A putative DNA repair protein from Pseudobdellovibrio exovorus presents a chemically mixed site. Along one helix, leucines and a phenylalanine lie beside an arginine and a histidine, while a nearby loop carries adjacent, opposite charges. An antibody Fv must cover the apolar surface without stranding the polar groups.

Target sequence: MSISPCASFYFLLLRHLFQKSNESFWVIYLDSALEFIAIQRMATGQPNFCLVKPQKIFKSALLLDAQALVLAHNHPSLNVQPTPADIRMTQQLIKKGHLLQLPILDHIIFTDKNYFSFKENNLI

Starting Fv: VH: QVQLKESGPGLVAPSQSLSITCTVSGFSLTDYDVNWVRQPPEKGLEWLGMILSNGNTDYNSALKSRLSITKDNSKSQVFLKMNSLQTDDTARYYCAMENDSFELAYWGQGTLVTVSA VL: NIMMTQSPSSLAVSAGEKVTMSCKSSQSLYLALQGKNVLAWYQQKPGQSPKLLIYWASTRYSGVPDRFTGSGSGTDFTLTINSVQTEDLAVYYCHQSLFPPTFGGGTKLEIK

Here is the predicted structure of the unmutated complex.
Amino acid sequence: MSISPCASFYFLLLRHLFQKSNESFWVIYLDSALEFIAIQRMATGQPNFCLVKPQKIFKSALLLDAQALVLAHNHPSLNVQPTPADIRMTQQLIKKGHLLQLPILDHIIFTDKNYFSFKENNLI
Amino acid sequence: QVQLKESGPGLVAPSQSLSITCTVSGFSLTDYDVNWVRQPPEKGLEWLGMILSNGNTDYNSALKSRLSITKDNSKSQVFLKMNSLQTDDTARYYCAMENDSFELAYWGQGTLVTVSA
Amino acid sequence: NIMMTQSPSSLAVSAGEKVTMSCKSSQSLYLALQGKNVLAWYQQKPGQSPKLLIYWASTRYSGVPDRFTGSGSGTDFTLTINSVQTEDLAVYYCHQSLFPPTFGGGTKLEIK
Repeated sequence: MSISPCASFYFLLLRHLFQKSNESFWVIYLDSALEFIAIQRMATGQPNFCLVKPQKIFKSALLLDAQALVLAHNHPSLNVQPTPADIRMTQQLIKKGHLLQLPILDHIIFTDKNYFSFKENNLI
Repeated sequence: QVQLKESGPGLVAPSQSLSITCTVSGFSLTDYDVNWVRQPPEKGLEWLGMILSNGNTDYNSALKSRLSITKDNSKSQVFLKMNSLQTDDTARYYCAMENDSFELAYWGQGTLVTVSA
Repeated sequence: NIMMTQSPSSLAVSAGEKVTMSCKSSQSLYLALQGKNVLAWYQQKPGQSPKLLIYWASTRYSGVPDRFTGSGSGTDFTLTINSVQTEDLAVYYCHQSLFPPTFGGGTKLEIK
């Protein structure tokens, strides 16, 4: 496979994970060809994603030999617009990823019907 | 009553472009995604791509360079365009609506497109 | 892309017999946290459009007779028709939608 997947590609997987009752934070792990390795849930429960632990995200990346990451989380409200906290968390994770040579290619906020891509909206 | 109906050119010469219109009723294109699937004569089904309720698209990677899917929500129409046709693009072309389980619950009757000199 | 392999490619049985057909995916279709396998079966009768039979590997779609049973998990899935009827003459396709959608090559069922 010679393509660099876009946000709509990842959304096809993510829409299956949408839950109306809670917010969850996910990481998609990719290999050097940008092909899917795994998706893991990093946090769930109340909508407070500032509790997402970067150590858990990057530990899994190293164990899976991932070369790139895509971040995702759902909004039970059905509003896919990022909050200022979402933007700040994403910027912090990108910085830490660069230090570990693990680029974060996108952050996707999703429901079962729609998504917002940070990359498509020039926030990455 | 959900209905989809494809309307296409029938016969197309090689190297030309294909345009098919899927007209839908019984649902809103702002609420449900529409997929395109083709089937060559006496062969299996091949997914071509989809257009999401929000207008975003995804395509079969092998065909992506030749495909464009658009829609007009107010006219309840979805459009498939495919460039640079070859004879092996001869197939019945279907549009289909995804249900809430993301499966193709409703299909049009399909329209046959023959690519011949 | 996820490859979907169906076997056999065709089979012929008498009405009333039990039929089993296989679908294998090149990657797991199981979402453990949701408890679901994202795998569907479609029926296409001669001259007709495909129809959804089974989704989530084992859930019958509305209006589908009880003789149709889906099973399996992960990469290996089975469609069973417990007592085949003459109207079941069709090609059966498995389909995954967890990644960019792909169909299996189909299993053609003929009634002797």

Every structure and outcome here is computed, and none is measured in a laboratory. Residues are numbered sequentially along each chain, not by an antibody scheme. Each mutant is made from, and compared with, the best design so far, called the incumbent.

## Mutant 1

Aspartate in place of light-chain Ser97 appears to impair predicted binding severely. The serine, in CDR-L3, hydrogen-bonds through its backbone to target His16. The mutant cannot be placed reliably on the target, so no contacts explain the loss. The starting design stays.

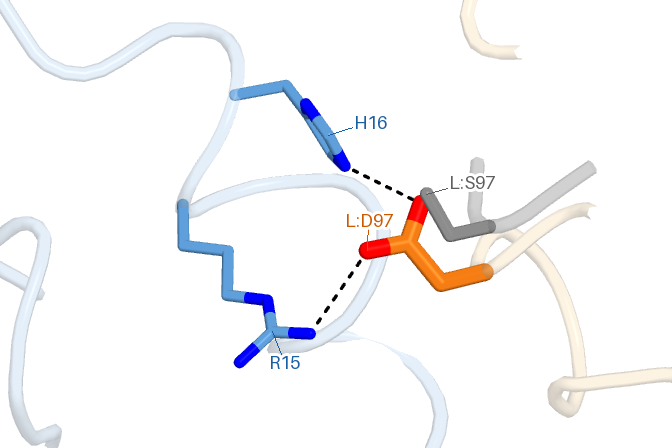
Aspartate (orange) in place of light-chain Ser97 (gray), with target Arg15 and His16 (blue). These views use one predicted model apiece and draw its polar contacts as dashes; the description keeps to bonds found in a majority of the models.

## Mutant 2

What valine in place of heavy-chain Asp33 does is boost predicted binding greatly. This CDR-H1 position trades a salt bridge with target Arg15 for packing against target Lys113. That lysine also gains packing from heavy-chain Tyr32 and a backbone-to-backbone hydrogen bond with heavy-chain Ser53, though a few contacts elsewhere disappear. A compact apolar group may let the target's loop settle closer. This mutant becomes the incumbent.

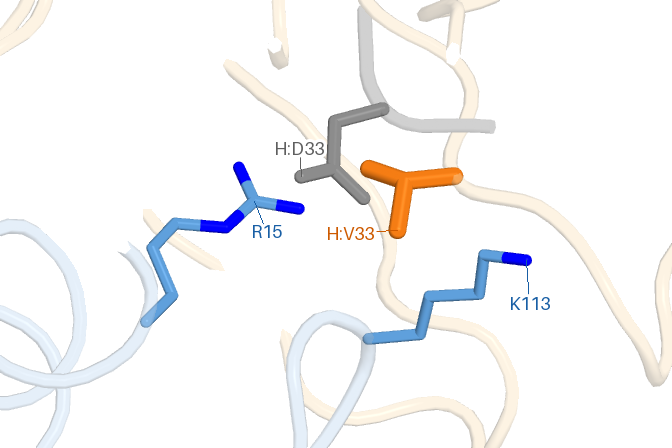
Valine in place of heavy-chain Asp33, with target Arg15 and Lys113.

## Mutant 3

According to the prediction, tyrosines in place of heavy-chain Asp31 and light-chain Pro101, with histidine in place of light-chain Val38, leave the antibody about as good at holding the target. Heavy-chain position 31 still grazes target Lys113, and the histidine rests against target His16 as valine does. Light-chain Tyr101 adds a hydrogen bond to target Arg15, and heavy-chain Asp100 pairs with Lys113, without net benefit. None of the mutations is kept.

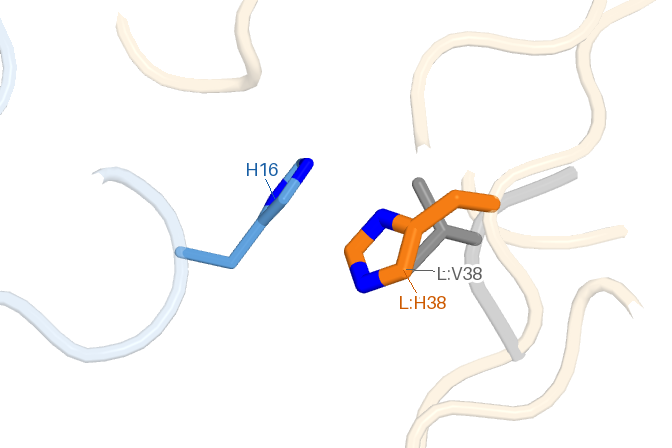
Histidine in place of light-chain Val38, with target His16.

## Mutant 4

Against the incumbent, asparagine in place of heavy-chain Thr57 likely ties on predicted binding. Threonine only brushes target Ser8, and asparagine only brushes Ser8 and Tyr115, which suggests a peripheral side chain. Threonine stays.

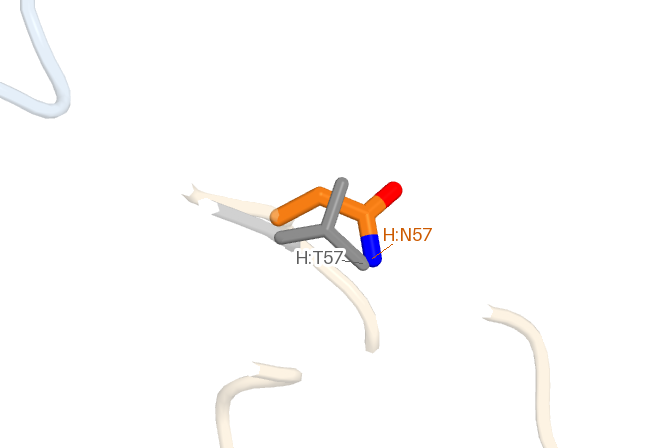
Asparagine in place of heavy-chain Thr57, with no target residue near enough to draw.

## Mutant 5

The short verdict on serine in place of heavy-chain Phe102 is better predicted binding. The CDR-H3 ring lies against target Arg15, His16 and Asp112, whereas serine scarcely reaches Arg15 and Asp112. Heavy-chain Asp100 gains a salt bridge with target Lys113, although the same bridge brings no net gain in mutant 3. A small hydroxyl group may simply suit these polar neighbours better than a bulky ring. The serine is carried forward.

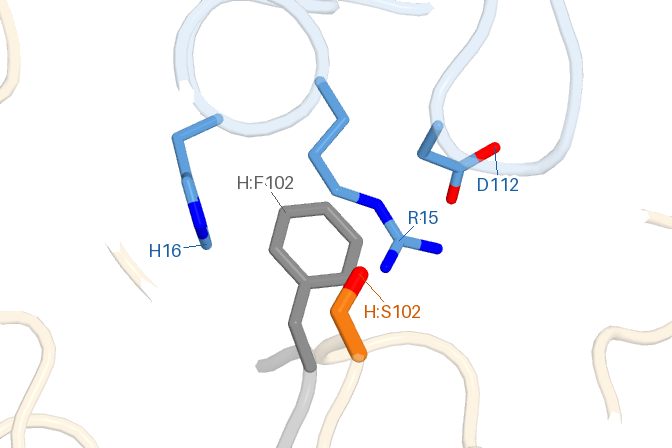
Serine in place of heavy-chain Phe102, with target Arg15, His16 and Asp112.

## Mutant 6

Histidine in place of heavy-chain Met50, isoleucine in place of light-chain Leu98 and leucine in place of light-chain Pro100 give what is predicted to be a far worse binder. The first two loosen packing against target Leu12 and Leu13, respectively, and the third keeps Leu12 but loses target Phe9. Poorer coverage of the apolar helix is a plausible cause, though no single mutation can be blamed. All are discarded.

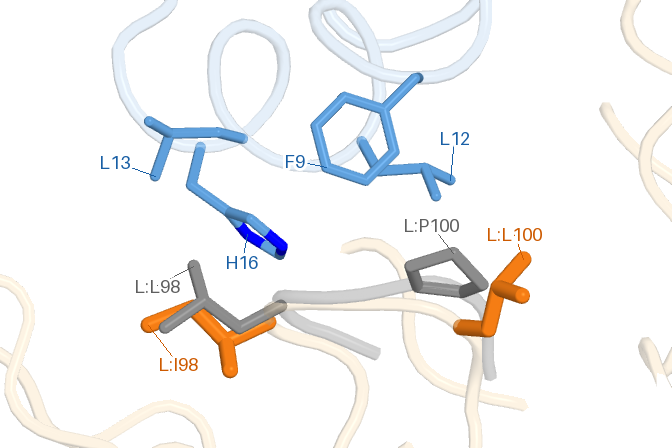
Isoleucine and leucine in place of light-chain Leu98 and Pro100, with target Phe9, Leu12, Leu13 and His16.

## Mutant 7

Histidine in place of light-chain Leu31 appears to impair modelled binding. It preserves leucine's contacts with target His16 and Leu17, and adds packing and a hydrogen bond at target Leu13. However, light-chain Gln34 and Ser97 both lose hydrogen bonds with His16, which may outweigh the local gain. The incumbent stands.

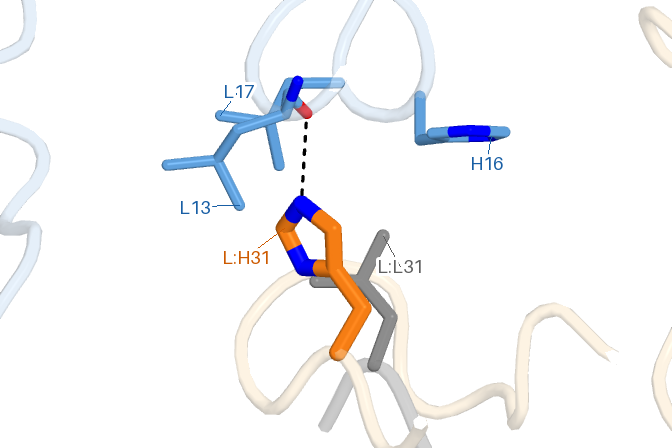
Histidine in place of light-chain Leu31, with target Leu13, His16 and Leu17.

## Mutant 8

The joint effect of phenylalanine in place of heavy-chain Leu52, lysine in place of light-chain Gln34 and tyrosine in place of light-chain Pro100 is to reduce predicted binding sharply. The phenylalanine still meets target Phe11 and Tyr115 but exchanges Asn114 for Leu12. The lysine loses packing against target Leu17, while the tyrosine keeps proline's partners. Two added rings may crowd the helix, but the effects cannot be separated. None is retained.

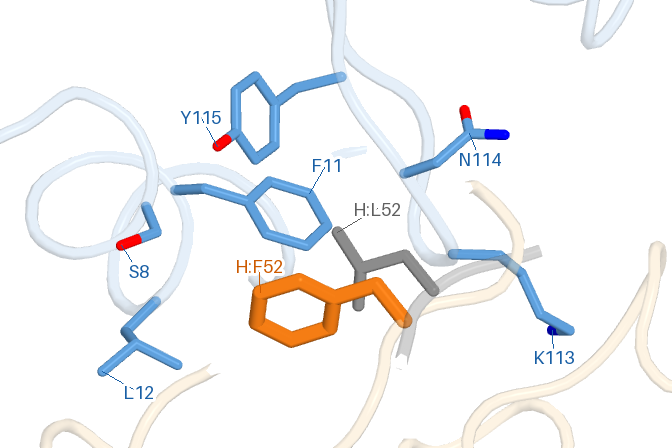
Phenylalanine in place of heavy-chain Leu52, with target residues including Phe11, Leu12, Asn114 and Tyr115.

## Mutant 9

According to the prediction, tyrosine in place of heavy-chain Val33 makes the antibody much worse at holding the target. Tyrosine maintains contact with target Lys113 and adds a hydrogen bond to target Arg15. Yet heavy-chain Ser53 loses its hydrogen bonds to the Lys113 backbone, and heavy-chain Leu52 parts from target Asn114. The larger side chain probably props the loops apart. Valine stays.

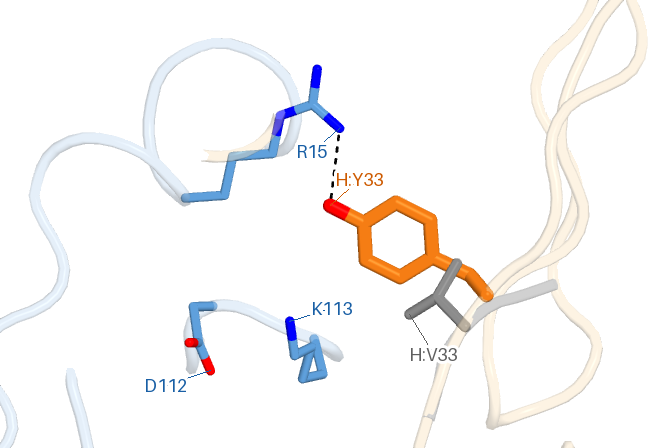
Tyrosine in place of heavy-chain Val33, with target Arg15, Asp112 and Lys113.

## Mutant 10

Against the incumbent, glutamate in place of heavy-chain Val33 likely loses heavily on predicted binding. No dependable complex emerges to show what replaces valine's packing against target Lys113. Both acidic residues fare far worse than valine here, which suggests that nearby positive charges are not enough to make a position suit a carboxylate. The mutation is dropped.

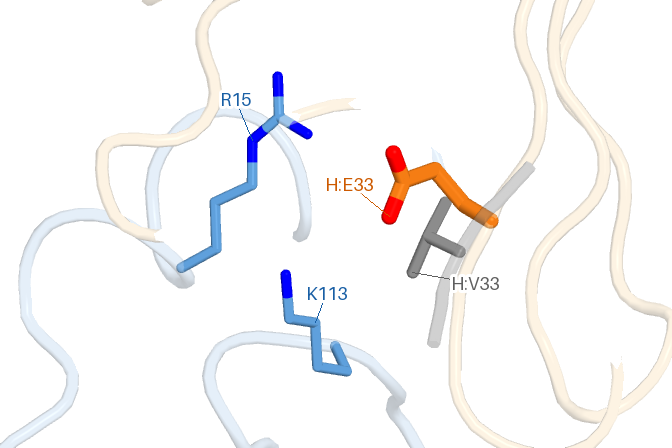
Glutamate in place of heavy-chain Val33, with target Arg15 and Lys113.

## Mutant 11

In short, tryptophan in place of heavy-chain Leu52 means much weaker predicted binding. This CDR-H2 leucine fits among target Phe11, Asn114 and Tyr115. An indole may be too large for that space, although the mutant's placement is too uncertain to confirm it. Leucine remains.

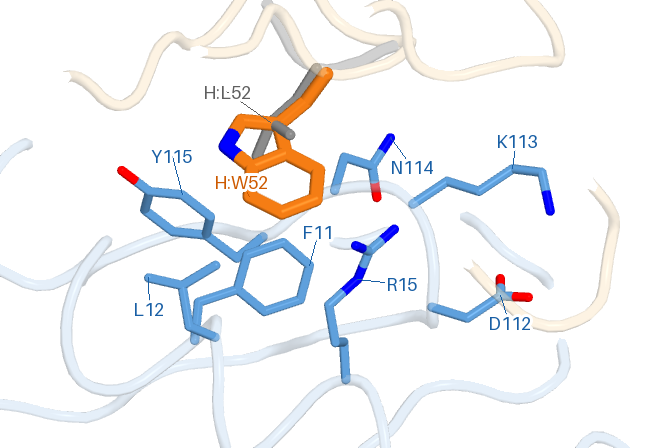
Tryptophan in place of heavy-chain Leu52, with target residues including Phe11, Asn114 and Tyr115.

## Mutant 12

Leucine in place of heavy-chain Asp58, serine in place of heavy-chain Asp100 and asparagine in place of light-chain Leu98 are expected to yield a far worse binder. In that order, they remove a hydrogen bond to target Ser8, the salt bridge with target Lys113 and packing against target Leu13. Any of these losses could matter, and the new leucine's contact with target Leu12 evidently fails to compensate. The incumbent is unchanged.

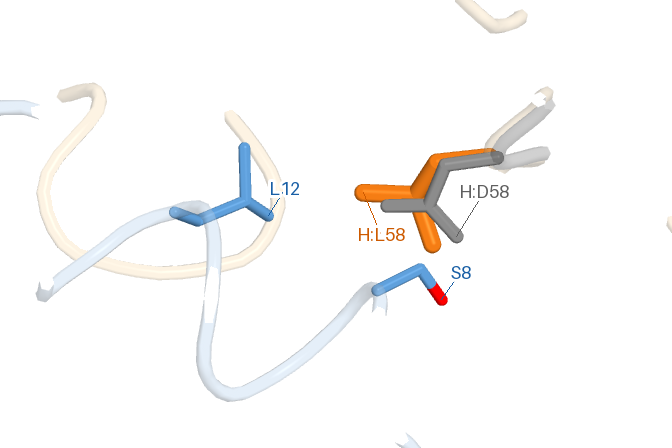
Leucine in place of heavy-chain Asp58, with target Ser8 and Leu12.

## Mutant 13

Tyrosine in place of heavy-chain Asn56 appears to impair computed binding. Both residues lie against target Tyr115, but only asparagine hydrogen-bonds to its backbone. Heavy-chain Asp58 also loses its bond to target Ser8. The short amide seems to supply a polar geometry that the ring cannot, and it is retained.

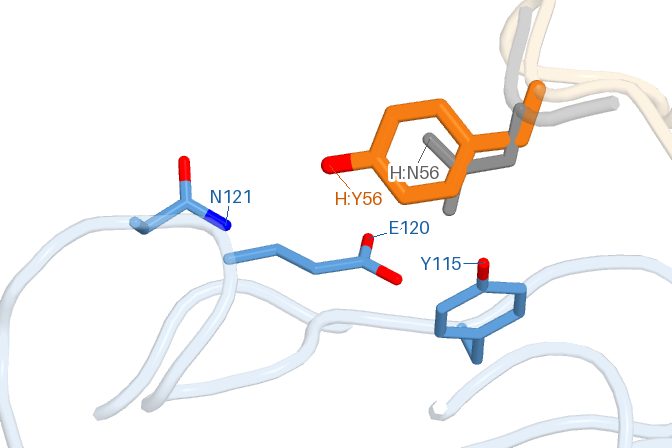
Tyrosine in place of heavy-chain Asn56, with target Tyr115, Glu120 and Asn121.

## Mutant 14

What glutamine in place of heavy-chain Asp100 does is reduce predicted binding steeply. The neutral amide relieves a like-charge approach to target Asp112 but gives up the salt bridge with target Lys113. The attraction is apparently worth more than the repulsion costs. Aspartate stays.

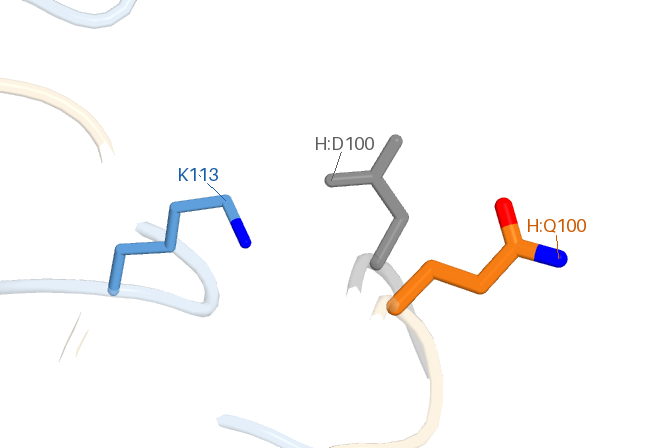
Glutamine in place of heavy-chain Asp100, with target Lys113.

## Mutant 15

According to the prediction, glutamate in place of heavy-chain Asp31, glutamine in place of heavy-chain Asn56 and aspartate in place of light-chain Ser97 weaken the hold on the target. The glutamate remains peripheral, and the aspartate adds a hydrogen bond to target His16. Glutamine bonds to target Tyr115 and Glu120 but forfeits the bond to the Tyr115 backbone, and heavy-chain Asp58 loses its bond to target Ser8. These losses echo mutant 13, without isolating a cause. All three mutations are dropped.

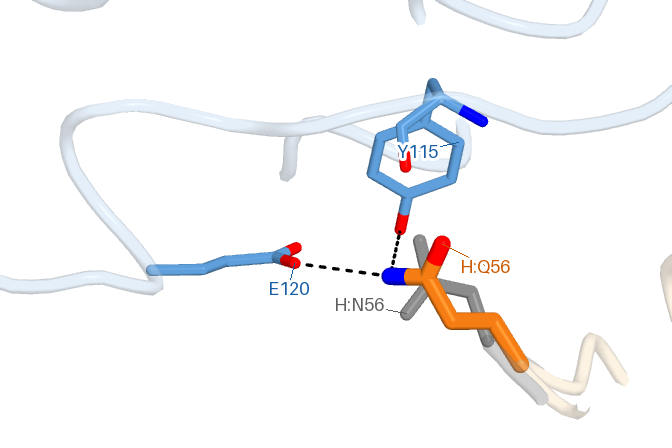
Glutamine in place of heavy-chain Asn56, with target Tyr115 and Glu120.

## Mutant 16

Against the incumbent, the combination of glycine in place of heavy-chain Asn54, isoleucine in place of light-chain Leu31 and glutamate in place of light-chain Pro100 likely wins on predicted binding. Glycine gives up packing against target Asn114 and a bond to the target Tyr115 backbone. Isoleucine keeps target His16 but loses Leu17, and glutamate surrenders proline's packing against target Phe9 and Leu12. These thinner contacts do not explain the gain, and no one mutation can be credited. All three are carried forward.

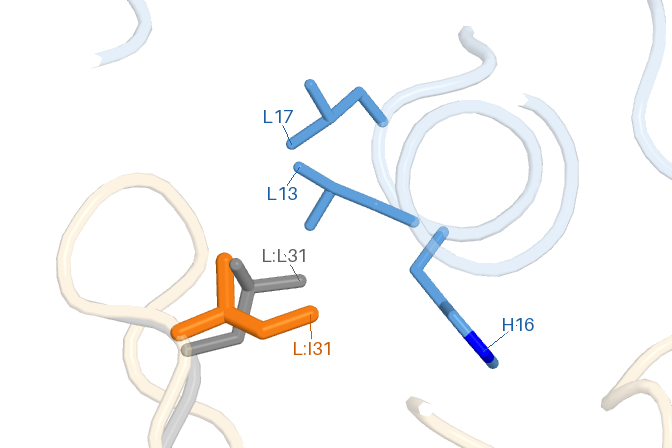
Isoleucine in place of light-chain Leu31, with target Leu13, His16 and Leu17.

## Mutant 17

The verdict on tyrosine in place of heavy-chain Val33, aspartate in place of heavy-chain Asn56 and methionine in place of light-chain Ser97 is far worse predicted binding. In the incumbent, the valine meets target Lys113, the asparagine bonds to target Tyr115, and the serine skims the helix. The mutant has no trustworthy bound arrangement. The tyrosine, harmful alone in mutant 9, is a suspect, but the others may contribute. None is kept.

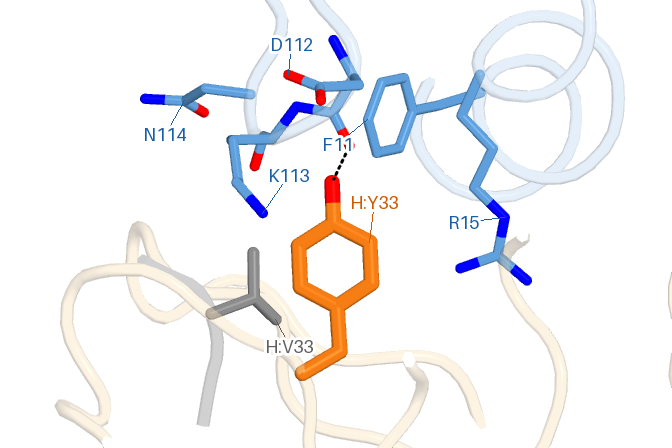
Tyrosine in place of heavy-chain Val33, with target residues including Phe11, Arg15 and Lys113.

## What the target asks of a binder

The best design overall is mutant 16, which differs from the start by heavy-chain Val33, Gly54 and Ser102 and light-chain Ile31 and Glu100. It has a confidently modelled interface and is predicted to bind far better than the starting Fv.

Final Fv: VH: QVQLKESGPGLVAPSQSLSITCTVSGFSLTDYVVNWVRQPPEKGLEWLGMILSGGNTDYNSALKSRLSITKDNSKSQVFLKMNSLQTDDTARYYCAMENDSSELAYWGQGTLVTVSA VL: NIMMTQSPSSLAVSAGEKVTMSCKSSQSLYIALQGKNVLAWYQQKPGQSPKLLIYWASTRYSGVPDRFTGSGSGTDFTLTINSVQTEDLAVYYCHQSLFEPTFGGGTKLEIK

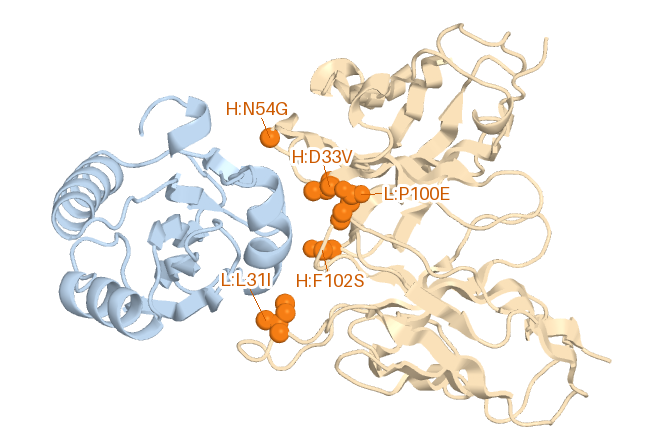
The final complex, with the target pale blue, the antibody pale orange and side chains that differ from the start as orange spheres.

Along target residues Lys113 to Tyr115, the predictions favor compact aliphatic side chains, heavy-chain Val33 and Leu52, supported by short polar ones, heavy-chain Ser53 and Asn56, that bond to the target's backbone. They also favor a carboxylate at heavy-chain position 100 to pair with Lys113, and a small polar residue at heavy-chain position 102. In the final model, that serine joins heavy-chain Glu98 in engaging target Arg15. Light-chain Ile31, Leu33, Gln34, Val38 and Leu98 provide mostly aliphatic cover for target Leu13, His16 and Leu17.

The predictions disfavor acids at heavy-chain position 33, aromatic rings at heavy-chain positions 33, 52 and 56, and loss of the charge at heavy-chain position 100. On the light chain, they disfavor histidine at position 31 and aspartate at position 97. Throughout, they reward side chains that leave their neighbours' backbone hydrogen bonds intact more reliably than side chains that add a bond of their own.